Target, a DUF7290 domain-containing protein (possibly a single domain of it): MMSLKLHSMKNIITLNLDDERLIFLTVTDKNIEIANGPKTYCCPVKNWKRVTFLTLAERLKDIKLDLDVKDVQYIKNLIGYKLLR

Starting design, a 94-residue minibinder: SKVFKVLKGNSRADKINILEIIIQMAQLLIEYKKGRSGFTRKQLRRMFEYNISKHFSGKNRKKMLKVMERLMNMSLGDLERVKAEAQRRLKKLQ

Predicted complex (target, then binder):
Amino acid sequence: MMSLKLHSMKNIITLNLDDERLIFLTVTDKNIEIANGPKTYCCPVKNWKRVTFLTLAERLKDIKLDLDVKDVQYIKNLIGYKLLR
Amino acid sequence: SKVFKVLKGNSRADKINILEIIIQMAQLLIEYKKGRSGFTRKQLRRMFEYNISKHFSGKNRKKMLKVMERLMNMSLGDLERVKAEAQRRLKKLQ
Repeated sequence: MMSLKLHSMKNIITLNLDDERLIFLTVTDKNIEIANGPKTYCCPVKNWKRVTFLTLAERLKDIKLDLDVKDVQYIKNLIGYKLLR
Repeated sequence: SKVFKVLKGNSRADKINILEIIIQMAQLLIEYKKGRSGFTRKQLRRMFEYNISKHFSGKNRKKMLKVMERLMNMSLGDLERVKAEAQRRLKKLQ
């Protein structure tokens, strides 16, 4: 399970996976980005409503984030919350 | 402080972005020095580097990386003073 220490700096949310890995979540007016080191998933905001939980889980695996159901849902909820602003 | 020399030659919009990032880095380092941070010093550096890379390019990126290094070597008292001065400068631009 991911260690859920987080901090928002400008439009970038940092999630602490462990002592050695940080995930960067960026939500702008145009794009949603999730970065695991050099590996990044990017989705236009206009396409986000079509991204299901399962699709997100698969895209996170593509960037080497094989996360528990709870952690994938947590990330999806964070993005949803940021978009409602 | 020499930290604010990075503002020279930058637009109002760029100065605002610079000052906001300085304030946020200083605040995180203050919390770290008070033992209130959920991040290690190494993690804070990686956060700052990532933020700087996403918000700045060219000479400004290099200058902001130098600002980061200066802040990371400051005492708690110096960090508090830099944060306060950055907040004062930001208020005058808004």

The site lay mostly on the target's strands, where the hydrophobic Met9, Ile12, Leu22, Phe24 and Ala35 sat among polar residues such as His7, Thr14 and Glu33. Loops contributed Lys10, Asn11, Asp19 and Glu20. The binder met this surface with its second and third helices and the loop between them.

Every structure and outcome here was computed, with no affinity measurement behind it. Each mutant was built on, and compared with, the best design so far, called the reference.

## Y50R + N51L

Y50R + N51L likely diminished binding by a wide margin. In helix 3, Tyr50 had rested on the target's Ile12, Phe24 and Ala35, and Asn51 on its Met9 and Ile12. The mutant had no reliable docked structure. Arginine's charge may have suited that greasy patch poorly, though leucine could share the blame.

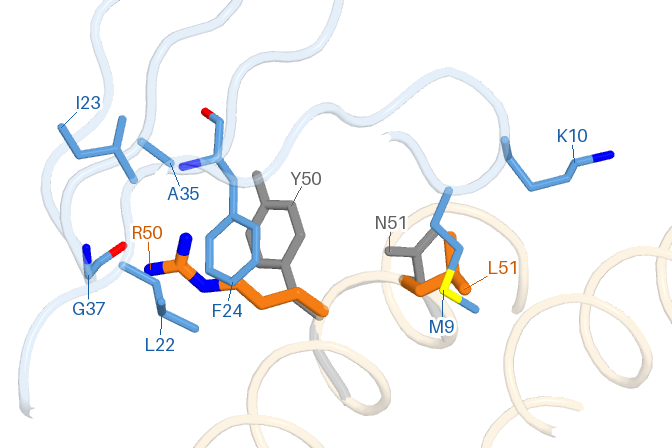
Y50R + N51L overlaid on the reference pose near target Met9, Phe24 and Ala35, with old side chains gray, new ones orange and target residues blue. Throughout, dashed lines are the polar contacts of just the one model drawn; the discussion ignores those that don't recur across predictions.

## E20P + K42R

The predicted effect of E20P + K42R was strongly unfavorable, and the binder's placement became uncertain. Its Glu20 had formed a salt bridge with target Lys10, while its Lys42 had no stable partner. Proline removes the charge and tends to disrupt helices, making it the likelier culprit.

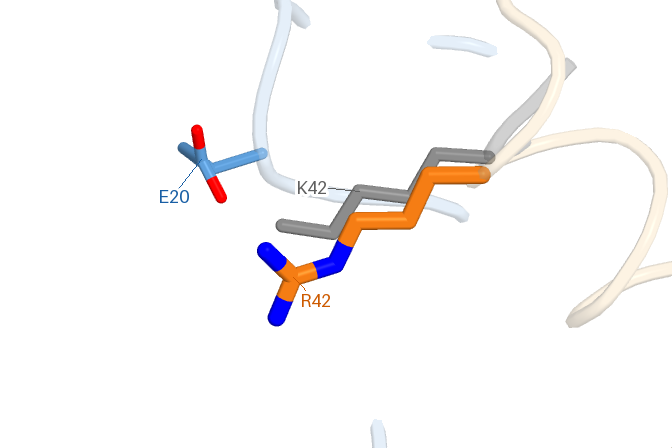
K42R beside the target's Glu20.

## Y50F + N51V

Y50F + N51V was a probable large improvement and became the reference. The partners stayed the same: target Ile12, Phe24 and Ala35 for Phe50, and target Met9 and Ile12 for Val51. Shedding a hydroxyl and an amide plausibly made this hydrophobic surface cheaper to bury, although neither change was tested alone.

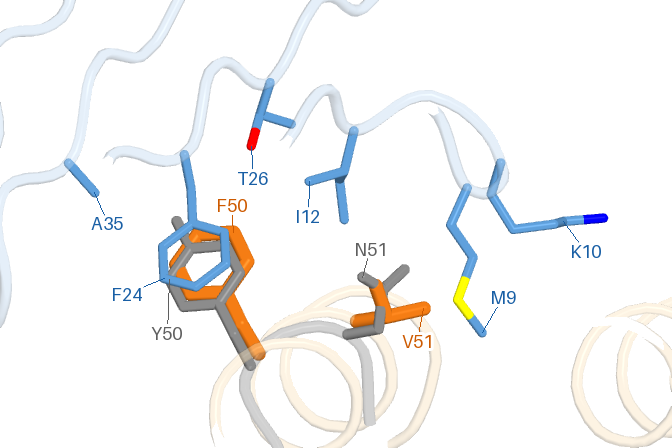
Y50F + N51V with target Met9, Ile12, Phe24 and Ala35.

## R46M + F50I

According to the model, R46M + F50I sharply weakened binding, leaving no dependable pose. In the reference, Arg46 lay against target Leu22, and Phe50 covered the Phe24 patch. Isoleucine is hydrophobic too, but its shorter, branched shape may not replace a flat ring. Losing the arginine could also have mattered.

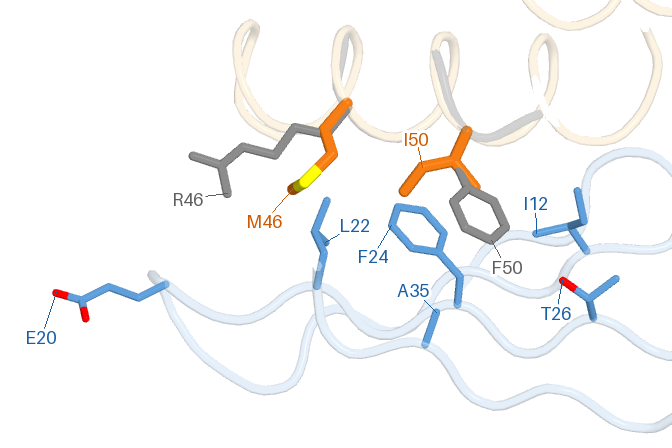
R46M + F50I overlaid on the reference pose near target Ile12, Leu22 and Phe24.

## Q24L + F39Y

For Q24L + F39Y, the forecast was a steep loss, with no convincing complex. Gln24 in helix 2 had touched target Met9 and hydrogen-bonded to the Lys10 backbone, a bond leucine cannot make. Phe39, in the binder's loop, had nestled against target Leu6, His7, Asn16 and Leu22, where an added hydroxyl might not fit.

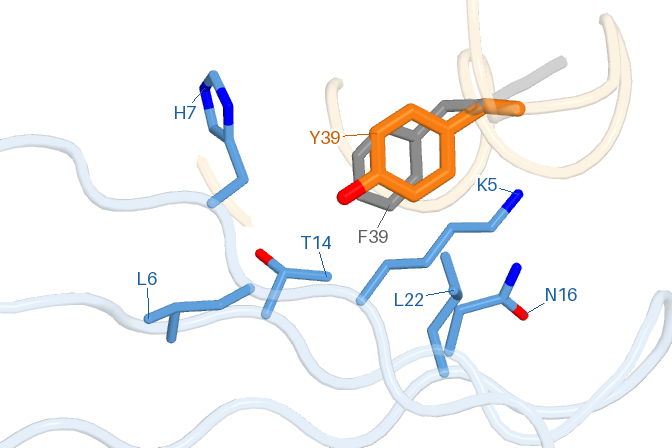
F39Y among target Leu6, His7, Asn16 and Leu22.

## F39I + M47N

F39I + M47N was a probable major setback, and its docking was unresolved. It removed both the loop's aromatic ring and helix 3's Met47, which had lain across target His7 and Thr14. The two smaller side chains may have left that strand surface poorly covered.

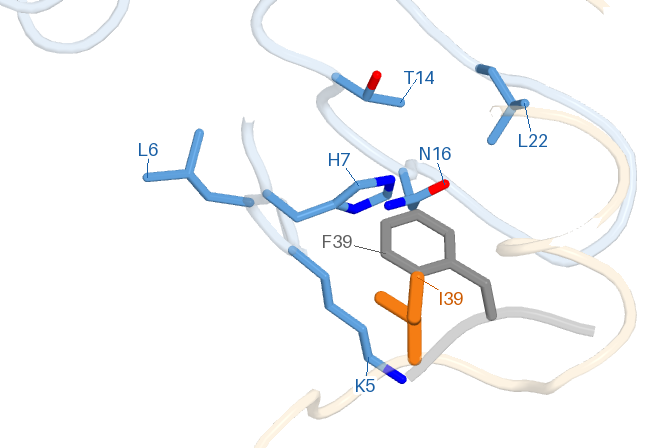
F39I near target Leu6, His7, Asn16 and Leu22.

## I21T

I21T likely enhanced binding and was carried forward. Ile21 in helix 2 had pressed against target Lys10, whereas threonine only grazed Met9 and Lys10. Elsewhere, the binder's Ser37 gained hydrogen bonds to target His7 and its Met25 settled against Met9, while its Phe39 left Leu22. A smaller side chain perhaps let the binder seat differently.

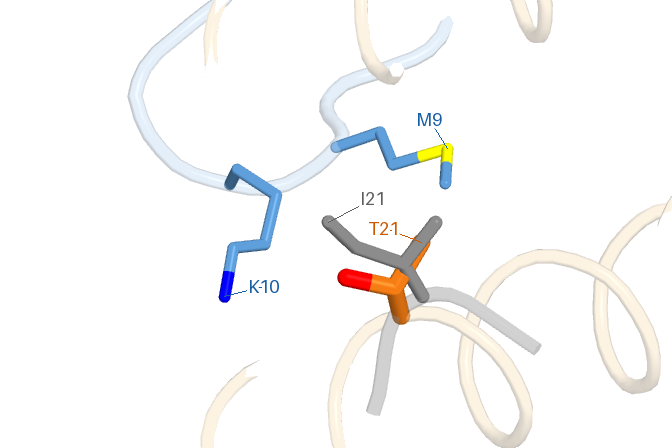
I21T beside target Met9 and Lys10.

## L28A + Q43N

The predicted effect of L28A + Q43N was favorable, making this the new reference. Ala28 kept little of leucine's contact with target His7. Gln43 had hydrogen-bonded to target Asn16 and the Asp18 backbone; the shorter Asn43 bonded to the Asp19 backbone instead and stayed against Leu22.

Target Glu20 also gained a salt bridge from binder Lys42 and a backbone hydrogen bond from Arg46, while binder Ser37 lost its backbone bond to His7. A better grip on the acidic loop may explain the gain, but the credit belongs to the pair.

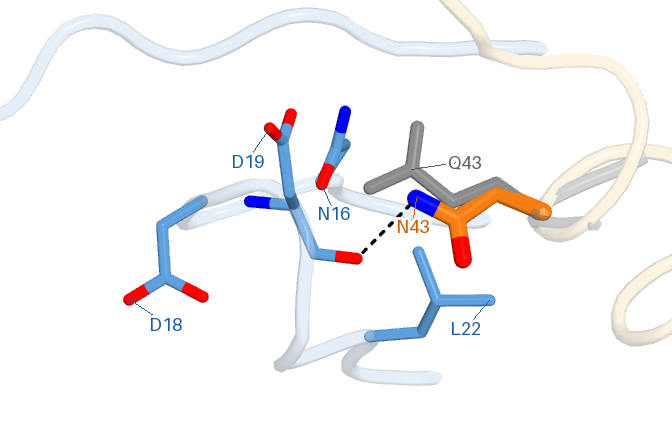
Q43N with target Asn16, Asp18, Asp19 and Leu22.

## E31L + F48H

E31L + F48H on this target was a probable severe impairment. Binder Glu31 had only brushed target His7, and Phe48 had leaned on Met9. The mutant docked differently, with Leu31 against target Leu84 and His48 packing and hydrogen-bonding with Tyr81. New contacts did not make a better design, perhaps because they came at the expense of the original fit.

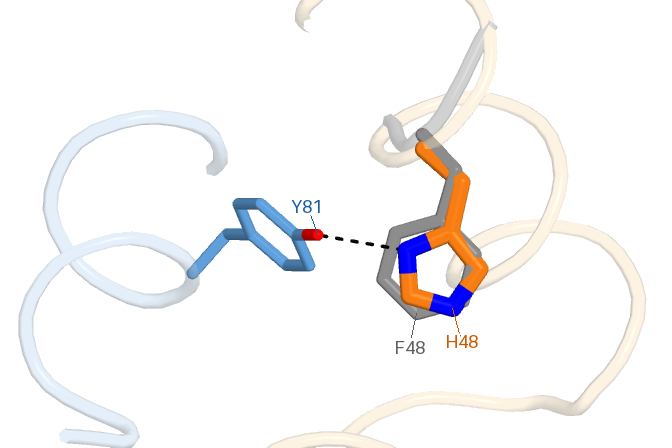
F48H near target Tyr81, with the earlier binder overlaid on the new pose.

## N43D + F48Y

The model suggested that N43D + F48Y greatly reduced binding, and it gave no trustworthy pose. Aspartate cannot donate a hydrogen bond to the target's Asp19 backbone as Asn43 had, and it brings negative charge to an acidic loop. Tyrosine also added a polar group to the ring that had met target Met9.

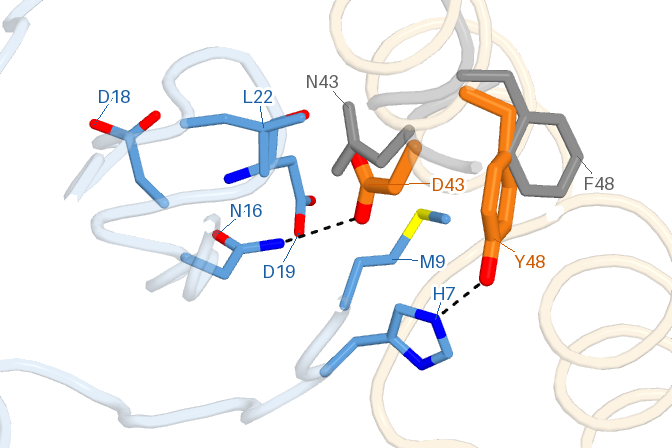
N43D + F48Y with target Met9, Asp18, Asp19 and Leu22.

## E20R

The computed effect of E20R was strongly unfavorable, with the binder no longer reliably placed. This lone change swapped the salt-bridge partner of target Lys10 for a like charge. Lost attraction and added repulsion are the natural reading, consistent with the earlier proline mutant also giving up that bridge.

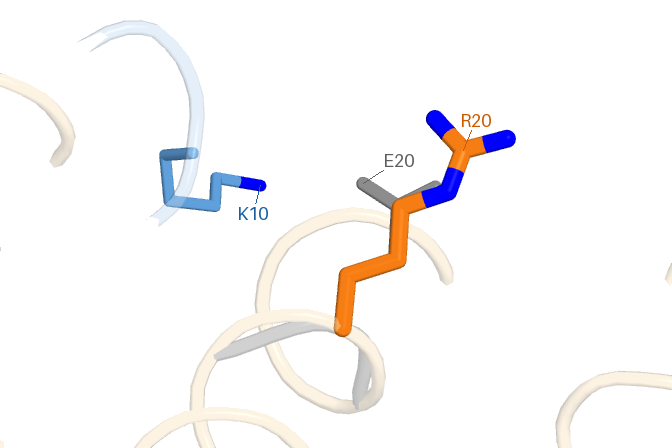
E20R overlaid on the reference pose beside target Lys10.

## K5R + R46E

K5R + R46E was a probable heavy loss. Binder position 5, in helix 1, had no lasting target contact either way. Glu46 gave up arginine's bond to the target's Glu20 backbone and only skimmed Leu22 and Phe24. Despite new contacts elsewhere, binder Lys42 lost its salt bridge and Asn43 its bond to Asp19. Another acid probably did not suit this loop.

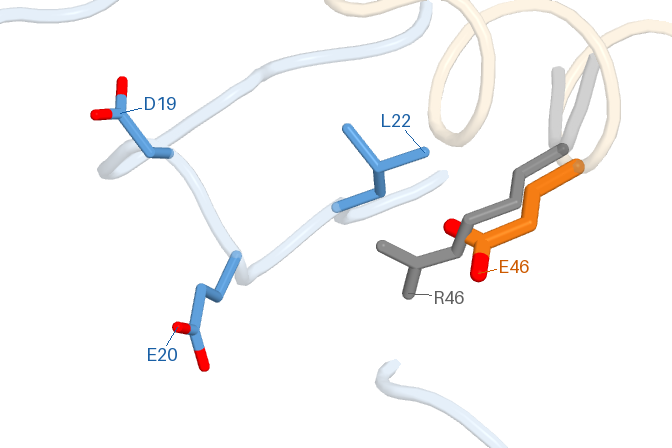
R46E near target Asp19, Glu20 and Leu22.

## F39V + F50W

By the model's account, F39V + F50W weakened binding considerably. Val39 kept Phe39's contacts with target Lys5, His7 and Asn16 but lost Leu6 and Thr14. Trp50 retained phenylalanine's partners, while binder Lys54 lost its salt bridge to target Glu33. Extra hydrogen bonds from Asn43 did not compensate. Valine may have been too small, tryptophan too bulky, or both.

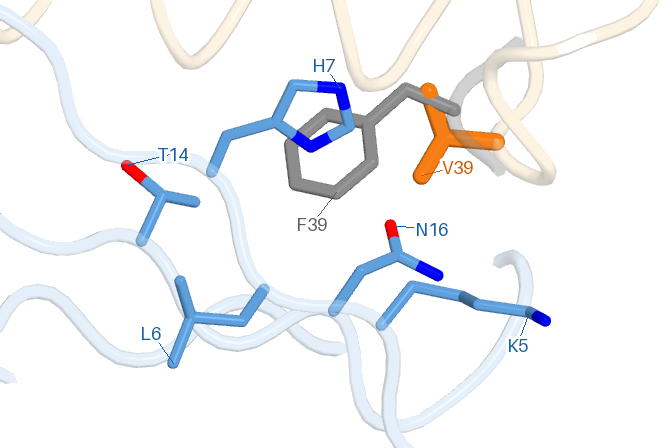
F39V among target Lys5, Leu6, His7, Thr14 and Asn16.

## M47E + F50H

The prediction for M47E + F50H was highly unfavorable and included no credible docking. A charge replaced the methionine over target His7 and Thr14, and a polar ring replaced the phenylalanine over Ile12, Phe24 and Ala35. Both are likely costly to bury.

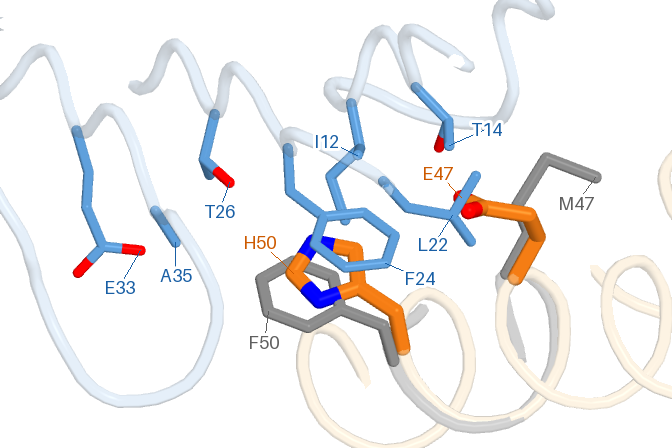
M47E + F50H overlaid on the reference pose near target Ile12, Thr14, Phe24 and Ala35.

## T21E + K54T

T21E + K54T was a probable large step backward, with the pose left in doubt. Binder Thr21 had made only glancing contact, but Lys54 had laid its chain on target Ile12 and paired its charge with Glu33. Threonine has neither the reach nor the charge to copy that.

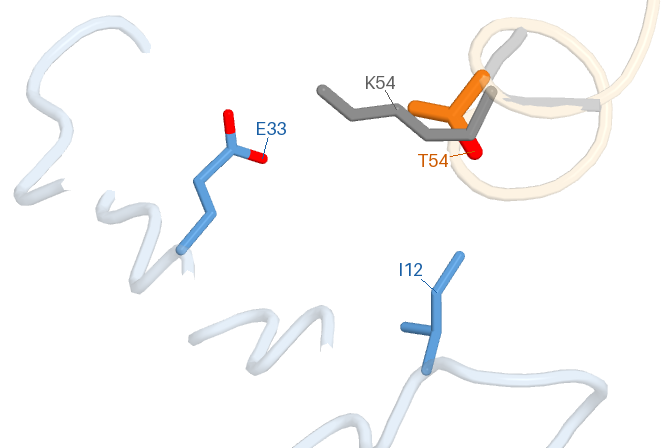
K54T overlaid on the reference pose near target Ile12 and Glu33.

## T40N + F50L

T40N + F50L likely diminished binding substantially. In the binder's loop, Asn40 turned a faint contact with target Asp19 into a hydrogen bond to its backbone, and other polar bonds formed nearby. However, Leu50 kept target Ile12 and Phe24 without reaching Ala35, binder Val51 lost Ile12, and His55 lost its bond to Asn11. Looser packing along helix 3 seems to have outweighed the additions.

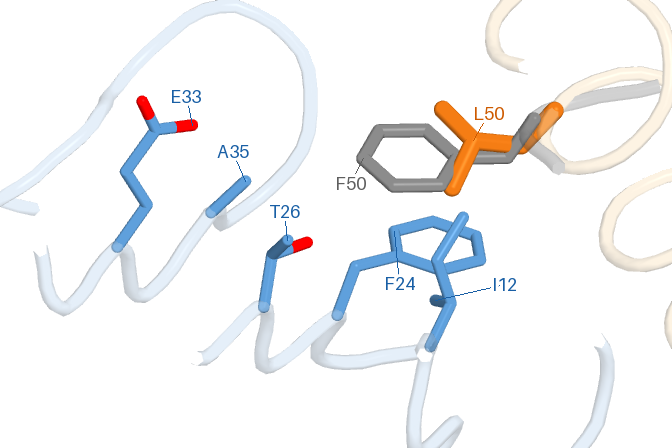
F50L with target Ile12, Phe24 and Ala35.

## T21Q + K54T

The expected effect of T21Q + K54T was again strongly unfavorable, without a well-defined complex. Neutral glutamine at position 21 did not rescue the loss seen with glutamate. Suspicion falls on removing Lys54 from target Ile12 and Glu33, though both mutants also lengthened side chain 21.

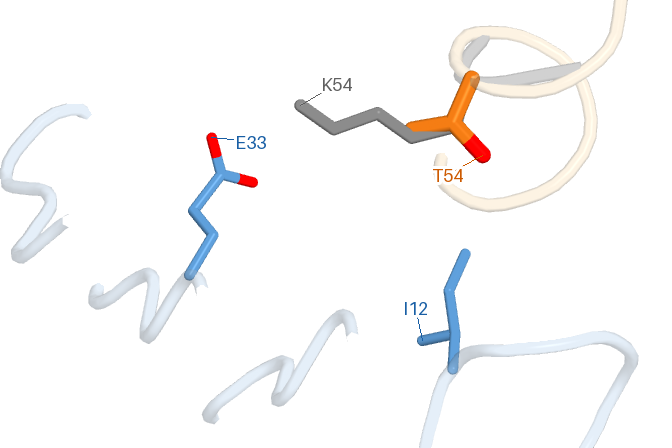
K54T overlaid on the reference pose beside target Ile12 and Glu33.

## What this target wants

The best design carried I21T + L28A + Q43N + Y50F + N51V. It was predicted to bind far better than the start, with a confidently modelled interface.

Final sequence: SKVFKVLKGNSRADKINILETIIQMAQALIEYKKGRSGFTRKNLRRMFEFVISKHFSGKNRKKMLKVMERLMNMSLGDLERVKAEAQRRLKKLQ

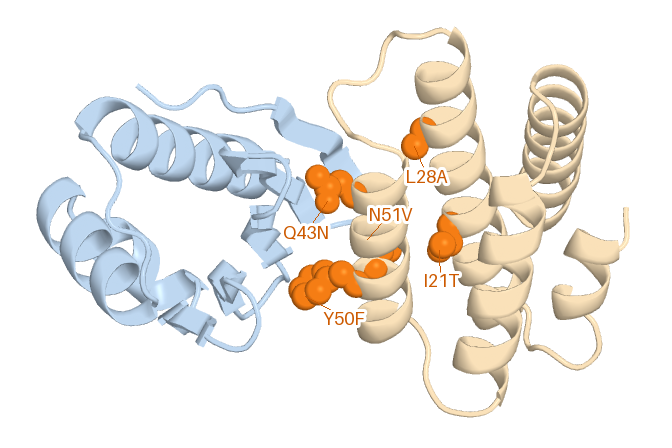
The final complex, with the target pale blue, the binder pale orange and the changed side chains as orange spheres.

The predictions favor a hydrophobic center on the binder: Phe50 over target Ile12, Phe24 and Ala35, Val51 and Phe48 against Met9, and Met47 and Phe39 over His7 and Thr14. Around it, they favor matched charges, with binder Glu20 facing Lys10, Lys54 facing Glu33, and Lys42 facing the target's Glu20. Binder Gln24, Asn43 and Arg46 supplied hydrogen bonds to the target's loop backbones, while small side chains sufficed at 21 and 28.

The predictions argue against polar or differently shaped replacements for the central phenylalanines, acids at 43 or 46, a positive charge at 20, and shortening Lys54. Most of these lessons came from paired changes, so those for binder positions 20 and 21, each changed alone, are the most direct.